How can an antibody grip a surface where exposed aromatic and aliphatic side chains lie among backbone groups that need hydrogen-bond partners? Covering the greasy parts releases water, but burying a polar group without a partner costs energy. That is the problem at this site on the UPF0250 protein DKW60_18310 from Pseudomonadota.

Target sequence: MSEEQESLIDFPCDFMIKAMGKTDSDFHQNVVEIGHRHDPKFDVTRIVARESKNGTYTSLSVTVYAESKPHLDKIYQDLFDNEHVLWAL

Starting antibody Fv: VH: QVQLQQSGPELVRPGVSVKISCKGSGYDLEESLIHWVKQSHAESLEWIGVIYLEDGKTNYNQKFKDKATMTVDISSSTAYLELARLTSEDSAIYYCARQNVYEKYIDYWGQGTLVTVSS VL: DIVMTQTPKFLLVSAGDKVTITCKASQSIIALLTWYQQKPGQSPKLLIYYAKRRYTGVPDRFTGSGYGTDFTFTISTVQAEDLAVYFCQQQYSSVSTFGGGTKVEIK

The two are predicted to dock like this:
Amino acid sequence: MSEEQESLIDFPCDFMIKAMGKTDSDFHQNVVEIGHRHDPKFDVTRIVARESKNGTYTSLSVTVYAESKPHLDKIYQDLFDNEHVLWAL
Amino acid sequence: QVQLQQSGPELVRPGVSVKISCKGSGYDLEESLIHWVKQSHAESLEWIGVIYLEDGKTNYNQKFKDKATMTVDISSSTAYLELARLTSEDSAIYYCARQNVYEKYIDYWGQGTLVTVSS
Amino acid sequence: DIVMTQTPKFLLVSAGDKVTITCKASQSIIALLTWYQQKPGQSPKLLIYYAKRRYTGVPDRFTGSGYGTDFTFTISTVQAEDLAVYFCQQQYSSVSTFGGGTKVEIK
Repeated sequence: MSEEQESLIDFPCDFMIKAMGKTDSDFHQNVVEIGHRHDPKFDVTRIVARESKNGTYTSLSVTVYAESKPHLDKIYQDLFDNEHVLWAL
Repeated sequence: QVQLQQSGPELVRPGVSVKISCKGSGYDLEESLIHWVKQSHAESLEWIGVIYLEDGKTNYNQKFKDKATMTVDISSSTAYLELARLTSEDSAIYYCARQNVYEKYIDYWGQGTLVTVSS
Repeated sequence: DIVMTQTPKFLLVSAGDKVTITCKASQSIIALLTWYQQKPGQSPKLLIYYAKRRYTGVPDRFTGSGYGTDFTFTISTVQAEDLAVYFCQQQYSSVSTFGGGTKVEIK
């Protein structure tokens, strides 16, 4: 998250992260665990899943309650450190 | 295995247009993007744009929108780059390169097409 | 457009040396950064994607790291066949951009 983008975000807020992973993997479960780790109110209603046409990939639109830029950056770091998360945006 | 085969070198005079082809195999068209990249010298790569092979949708670098036109022939799995009204500044190697639509990286590159514009 | 500033532009090294190349983005690209190798007369070849993930078949002497705006590419023990130009690329923005390249020569 750039300093310019941080100045446009009014924390705290609900922030949506889109993540991509392989459907046949621990991707979904790992993203749920990361959500719970960083947002005590996180639950399944905060995730919308969509599969690719052939079902090989799953995208997760994950809404987290972000308290600050450093908090949001920690969430992104955990996502990119996870081997089952292909990318997050 | 993914393969991208580009058309051969072009030597042309200023003011002419050229159309470069990029024939692909070894991947699902519905899951593929083709990027076009200009290399004017060894340390200069410029992104021209991307075209979706499934439906022909495009996204251009604004710098190239009046110079380049990307199209696709889905039936032959061939992407095209047309360069209009060439000048010496258009002399370069032009690459096509493949990306899976579900990833955020380019994994395969064509061999390149040399375009030389001479007076 | 996101400007990718790649340094250094040129390295002359001996076999066995450590090579370090950096890319700095003009704004955050999270970790959506790719490193390519282009040997003389060849097309670019993918080495590292998502800042730190090694592509299939890429030797473990090639590593990447970084997040946000500052990214590093390293060859831990450079070999003669590593003579190439190296590029970074961001694919965070809808308009992708490359770094200016780093030419690595082996003396």

Nothing here is measured: all structures and binding effects are computational predictions. Numbering is sequential along each chain; binder residues are marked VH or VL, and unmarked residues are the target's.

Initially, VH Y102 lies against M20, S52 and Y57, while VL residues cover helical Y76 and F80 and strand residues L86, W87 and L89. Each step mutates the template, meaning the best design so far, and is compared with it.

## Step 1: VL 30 and 53

Q: What is the impact of VL I30->L / VL R53->N on binding strength?

A: Predicted strength decreases, so the template stays. VL I30 in CDR-L1 contacts Y76, F80 and L89, and VL R53 in CDR-L2 hydrogen-bonds to the N82 and V85 backbone. Asparagine may be too short to reach, but the variant cannot be placed reliably, and either mutation could be responsible.

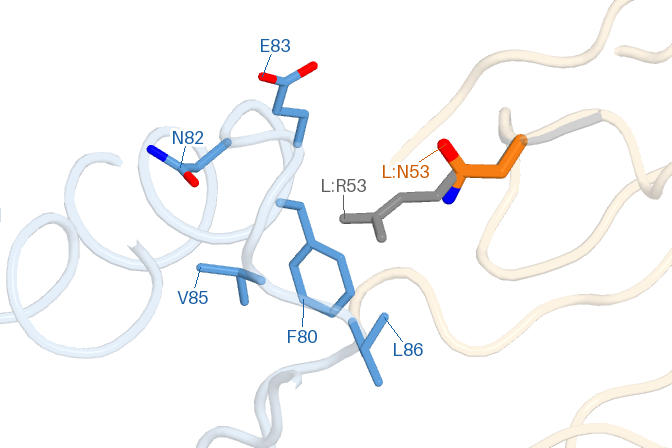
VL R53->N overlaid on the template's pose near F80, N82, V85 and L86, with the old side chain gray, the new orange and target residues blue. Here and below, any dashes link polar atoms that lie close in one sampled model; the description keeps to bonds found in a majority of the models.

## Step 2: VH 102 and VL 32

Q: Does VH Y102->D / VL L32->R push affinity up or down?

A: Far down, by prediction, and both are dropped. VH Y102 in CDR-H3 covers M20, S52 and Y57, while VL L32 touches F80. No dependable pose emerges, but charges would plausibly be costly on these largely nonpolar surfaces.

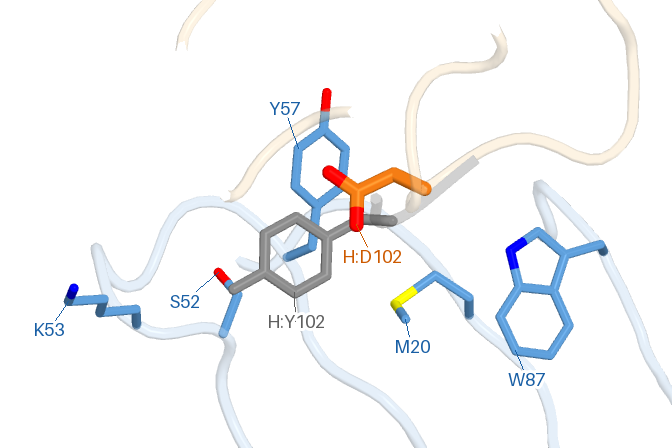
VH Y102->D beside M20, S52, Y57 and W87.

## Step 3: VH 102 and VL 30

Q: After VH Y102->R / VL I30->P, does binding go down?

A: Yes, modelled binding falls, and the template stands. The new contacts are uncertain. Arginine replaces a rigid ring with a flexible, charged chain, and proline may distort CDR-L1 where it meets Y76, F80 and L89.

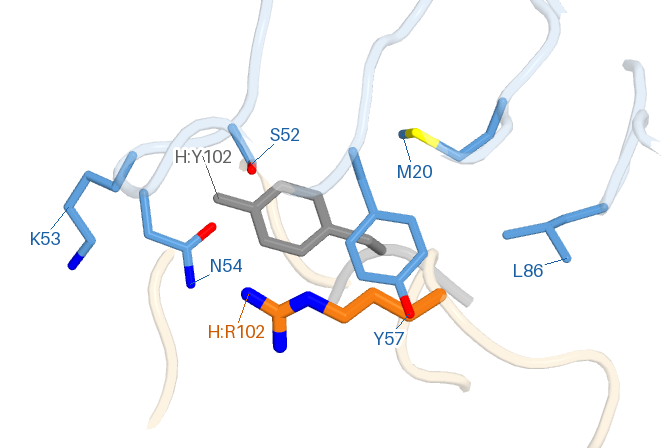
VH Y102->R near M20, S52, N54 and Y57.

## Step 4: VH 31 and 102

Q: Any binding penalty from VH E31->H / VH Y102->W?

A: Yes, a large predicted penalty, so neither is kept. Histidine may forfeit the hydrogen bond from VH E31, in CDR-H1, to N54, and tryptophan may be too bulky beside M20 and Y57. Without a trustworthy pose, both remain conjectures.

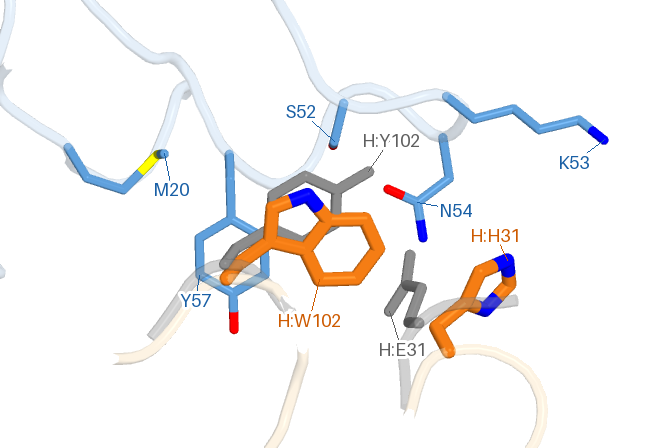
VH E31->H / VH Y102->W with M20, S52, N54 and Y57.

## Step 5: VH 103 and VL 92

Q: How does VH E103->L / VL Y92->F affect binding strength?

A: Computed strength increases, and both join the template. VH E103 only grazes Y57, L86 and W87, whereas leucine settles against Y57. In CDR-L3, VL F92 keeps tyrosine's contact with L89. Both mutations remove polarity beside hydrophobic residues, which may explain the gain.

Elsewhere, VL Y50 gains a hydrogen bond to the A88 backbone, and VL A51 and VL K52 meet F80. VL I30 leaves F80, and VL K52 loses its salt bridge with D81.

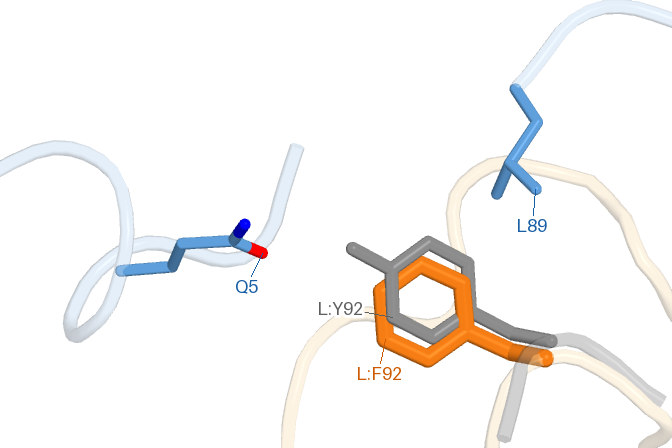
VL Y92->F beside Q5 and L89.

## Step 6: VL 30 and 49

Q: Which way would you expect VL I30->L / VL Y49->H to move affinity?

A: Up, the prediction says, and both are carried forward. Leucine touches M1, Y76 and L89, just as isoleucine does. Framework residue VL Y49 skims L86, while histidine makes no lasting contact. VL R53 gains a hydrogen bond to the L86 backbone, so the benefit may be indirect; the mutated residues' own contacts do not explain it.

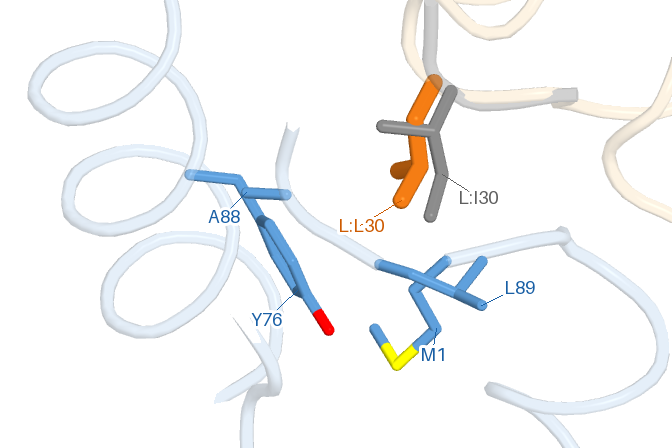
VL I30->L among M1, Y76, A88 and L89.

## Step 7: VL 50 and 52

Q: Does binding weaken after VL Y50->S / VL K52->M?

A: Yes, it is predicted to weaken, and the template holds. In CDR-L2, VL Y50 rests on F80, L86 and W87 and bonds to the A88 backbone; serine offers only a hydrogen bond to the L86 backbone. Methionine loses lysine's bond to the F80 backbone and most of its packing there. Both losses probably count.

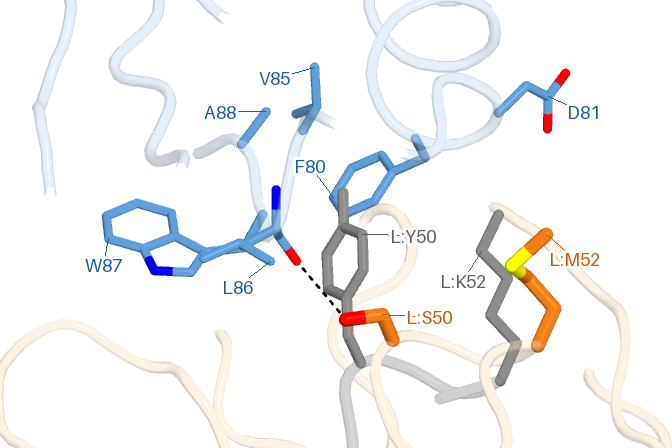
VL Y50->S / VL K52->M with F80, L86, W87 and A88.

## Step 8: VH 104 and VL 52

Q: Is there a cost to VH K104->R / VL K52->S?

A: Yes, computed binding suffers, and both lysines stay. Arginine in CDR-H3 preserves the contact with W87, but serine hardly reaches F80 and loses the bond to its backbone. VL R53 also shifts a backbone bond from L86 to F80. Shortening VL 52 is a plausible cause, though it is not tested alone.

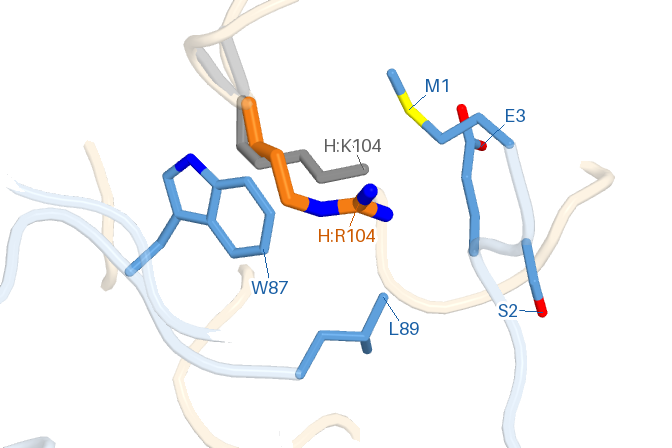
VH K104->R near E3, W87 and L89.

## Step 9: VH 103 and VL 50

Q: What does VH L103->N / VL Y50->K do to binding strength?

A: Predicted strength drops sharply, and the pair is discarded. The variant has no reliable pose. Polar asparagine and charged lysine presumably substitute poorly for leucine against Y57 and a ring against F80, L86 and W87.

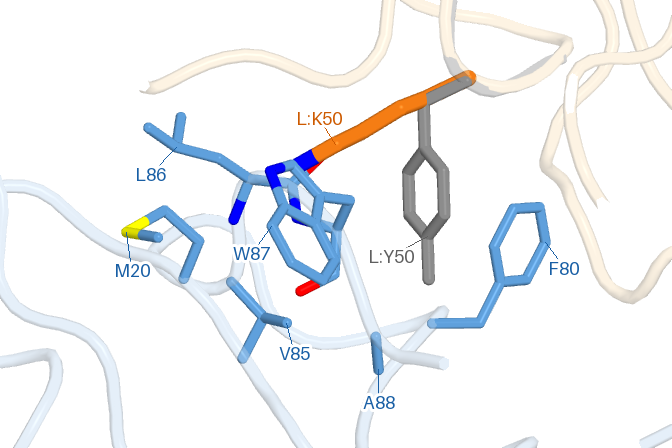
VL Y50->K overlaid on the template's pose near F80, L86, W87 and A88.

## Step 10: VH 103 and VL 51

Q: Up or down for affinity with VH L103->V / VL A51->N?

A: Down in the model, leaving the template unchanged. Valine still touches Y57, but asparagine loses alanine's contact with F80, and VH Y102 loses a hydrogen bond to the K53 backbone. A small nonpolar residue may suit VL 51 better, though the shorter valine could also matter.

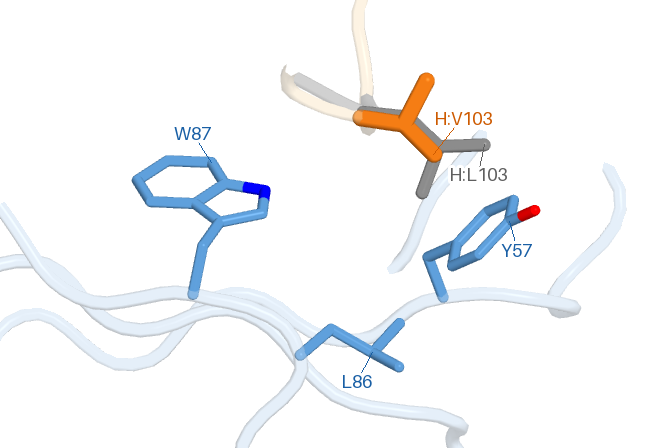
VH L103->V beside Y57, L86 and W87.

## Step 11: VH 102 and VL 50

Q: With VH Y102->N / VL Y50->F, does binding fall?

A: Yes, predicted binding falls, so both tyrosines remain. Asparagine keeps the Y57 contact and the main-chain bond to W87, but gives up M20, S52 and the K53 backbone bond. Phenylalanine retains the packing at VL 50 yet lacks the hydroxyl to bond with A88. New contacts from VH E31 to K53 and VL K52 to D81 apparently cannot compensate.

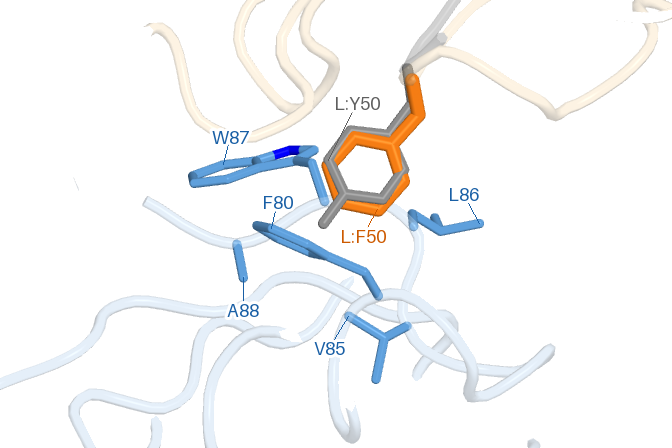
VL Y50->F with F80, L86, W87 and A88.

## Step 12: VL 53

Q: Any penalty from VL R53->Y?

A: None; it is a predicted bonus, and it enters the template. Arginine hydrogen-bonds to the backbone of V85 and L86. Tyrosine bonds to the backbone of N82, E83 and V85 and lays its ring against L86. This lone mutation earns the credit, probably because one side chain serves both the polar loop and its greasy neighbour.

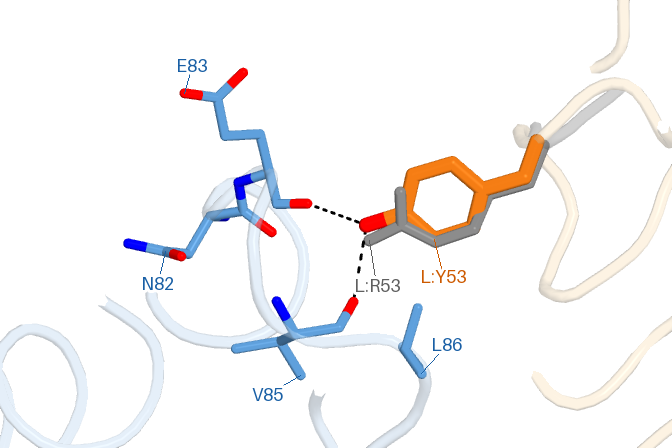
VL R53->Y beside N82, E83, V85 and L86.

## Step 13: VL 50 and 53

Q: How does binding strength respond to VL Y50->R / VL Y53->L?

A: It decreases greatly in the model, and neither is adopted. Arginine keeps the packing partners of VL Y50 and trades the A88 bond for backbone bonds to F80, N82 and V85. Leucine merely brushes V85, losing the hydrogen bonds and L86 contact of VL Y53. The new bonds seemingly cannot repay those losses and the cost of burying a charge.

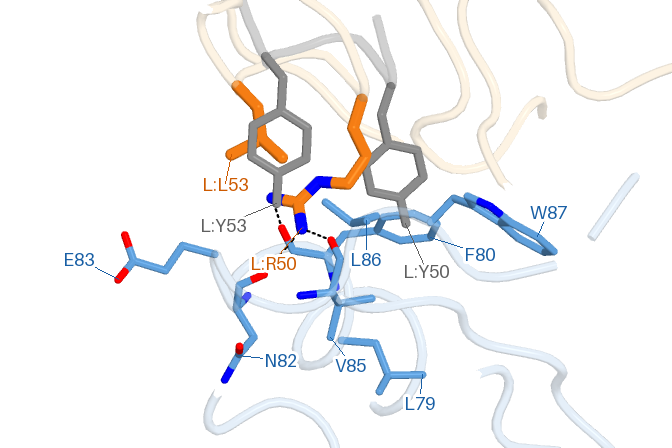
VL Y50->R / VL Y53->L with F80, N82, V85, L86 and W87.

## Step 14: VH 102 and VL 30

Q: Would you say VH Y102->R / VL L30->Y raises or lowers affinity?

A: It lowers predicted affinity steeply, so the template stays. Arginine removes the ring against M20 and Y57, and tyrosine may crowd the space leucine fills by Y76 and L89. The pose is too uncertain to confirm either explanation.

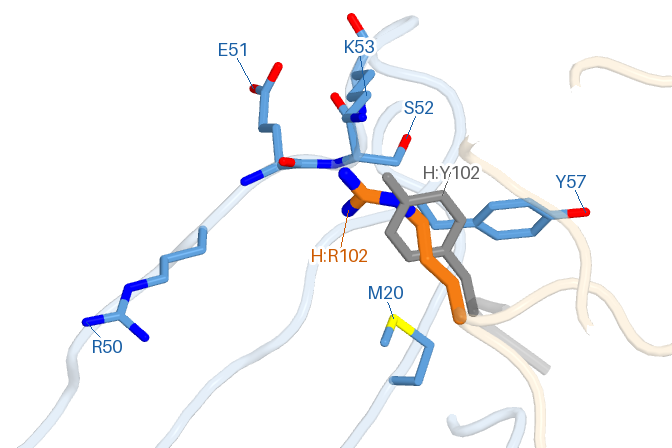
VH Y102->R overlaid on the template's pose near M20, R50, S52 and Y57.

## Step 15: VH 54 and 102

Q: Does binding go down after VH E54->R / VH Y102->F?

A: No, computed binding stays about level, and the template is retained. VH 54 in CDR-H2 makes no stable contact either way. Phenylalanine loses the K53 backbone bond but keeps tyrosine's other contacts and adds E51, while VH D28 and VH E31 engage K53. This suggests that the ring matters more than its hydroxyl.

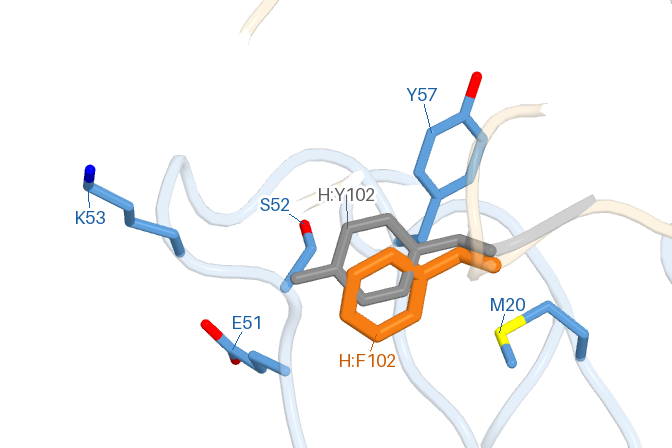
VH Y102->F among M20, E51, S52, K53 and Y57.

## Step 16: VH 102 and VL 50

Q: Does VH Y102->R / VL Y50->P carry a binding penalty?

A: Yes, a heavy one is predicted, and both are rejected. No convincing pose is found. The likely trouble is losing two rings together, one against M20 and Y57, the other against F80, L86 and W87.

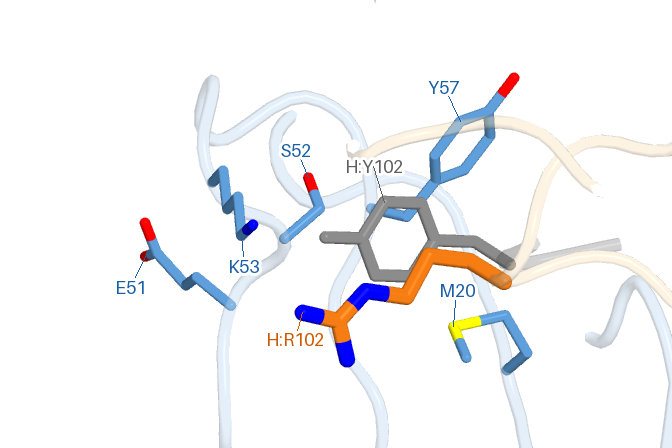
VH Y102->R overlaid on the template's pose near M20, E51, S52 and Y57.

## Step 17: VH 102

Q: What is the effect of VH Y102->T on binding strength?

A: Predicted strength decreases greatly, so tyrosine stays. Threonine still touches M20 and Y57 and keeps the main-chain bond to W87, but loses S52 and the K53 backbone bond. Since phenylalanine also lacks that bond, the missing ring surface is the likelier cause.

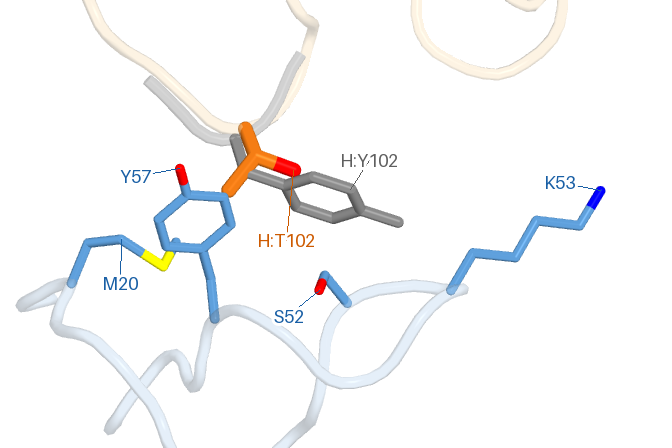
VH Y102->T beside M20, S52, K53 and Y57.

## The resulting design

The best design is the template from step 12: VH: QVQLQQSGPELVRPGVSVKISCKGSGYDLEESLIHWVKQSHAESLEWIGVIYLEDGKTNYNQKFKDKATMTVDISSSTAYLELARLTSEDSAIYYCARQNVYLKYIDYWGQGTLVTVSS VL: DIVMTQTPKFLLVSAGDKVTITCKASQSILALLTWYQQKPGQSPKLLIHYAKYRYTGVPDRFTGSGYGTDFTFTISTVQAEDLAVYFCQQQFSSVSTFGGGTKVEIK

It carries VH E103->L / VL I30->L / VL Y49->H / VL R53->Y / VL Y92->F. It is predicted to bind far better than the start, with a confidently modelled interface.

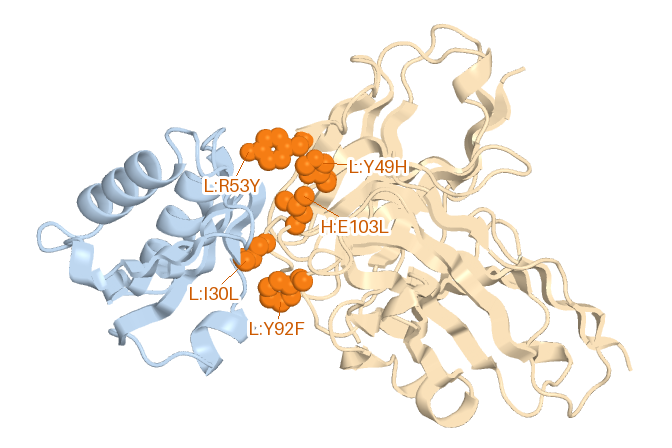
The final complex, with the target pale blue, the binder pale orange and side chains that differ from the start as orange spheres.

## What this target wants

The predictions favor aromatic side chains at three positions. VH 102 wants a six-membered ring, tyrosine or apparently phenylalanine, against M20, S52 and Y57. VL 50 favors tyrosine, which covers F80, L86 and W87 while bonding to the A88 backbone. VL 53 favors tyrosine too, pairing L86 packing with bonds to the N82, E83 and V85 backbone.

Around these, the favored design has leucine at VH 103 against Y57, leucine at VL 30 and phenylalanine at VL 92 against L89, and alanine at VL 51 and lysine at VL 52 near F80. These preferences, like that at VL 50, rest on paired mutations and are less certain.

The predictions argue against small or charged replacements for the three rings, and possibly against tryptophan at VH 102. Extra hydrogen bonds or a salt bridge to D81 do not guarantee a gain; the favored side chains cover hydrophobic surface while satisfying the backbone beside it.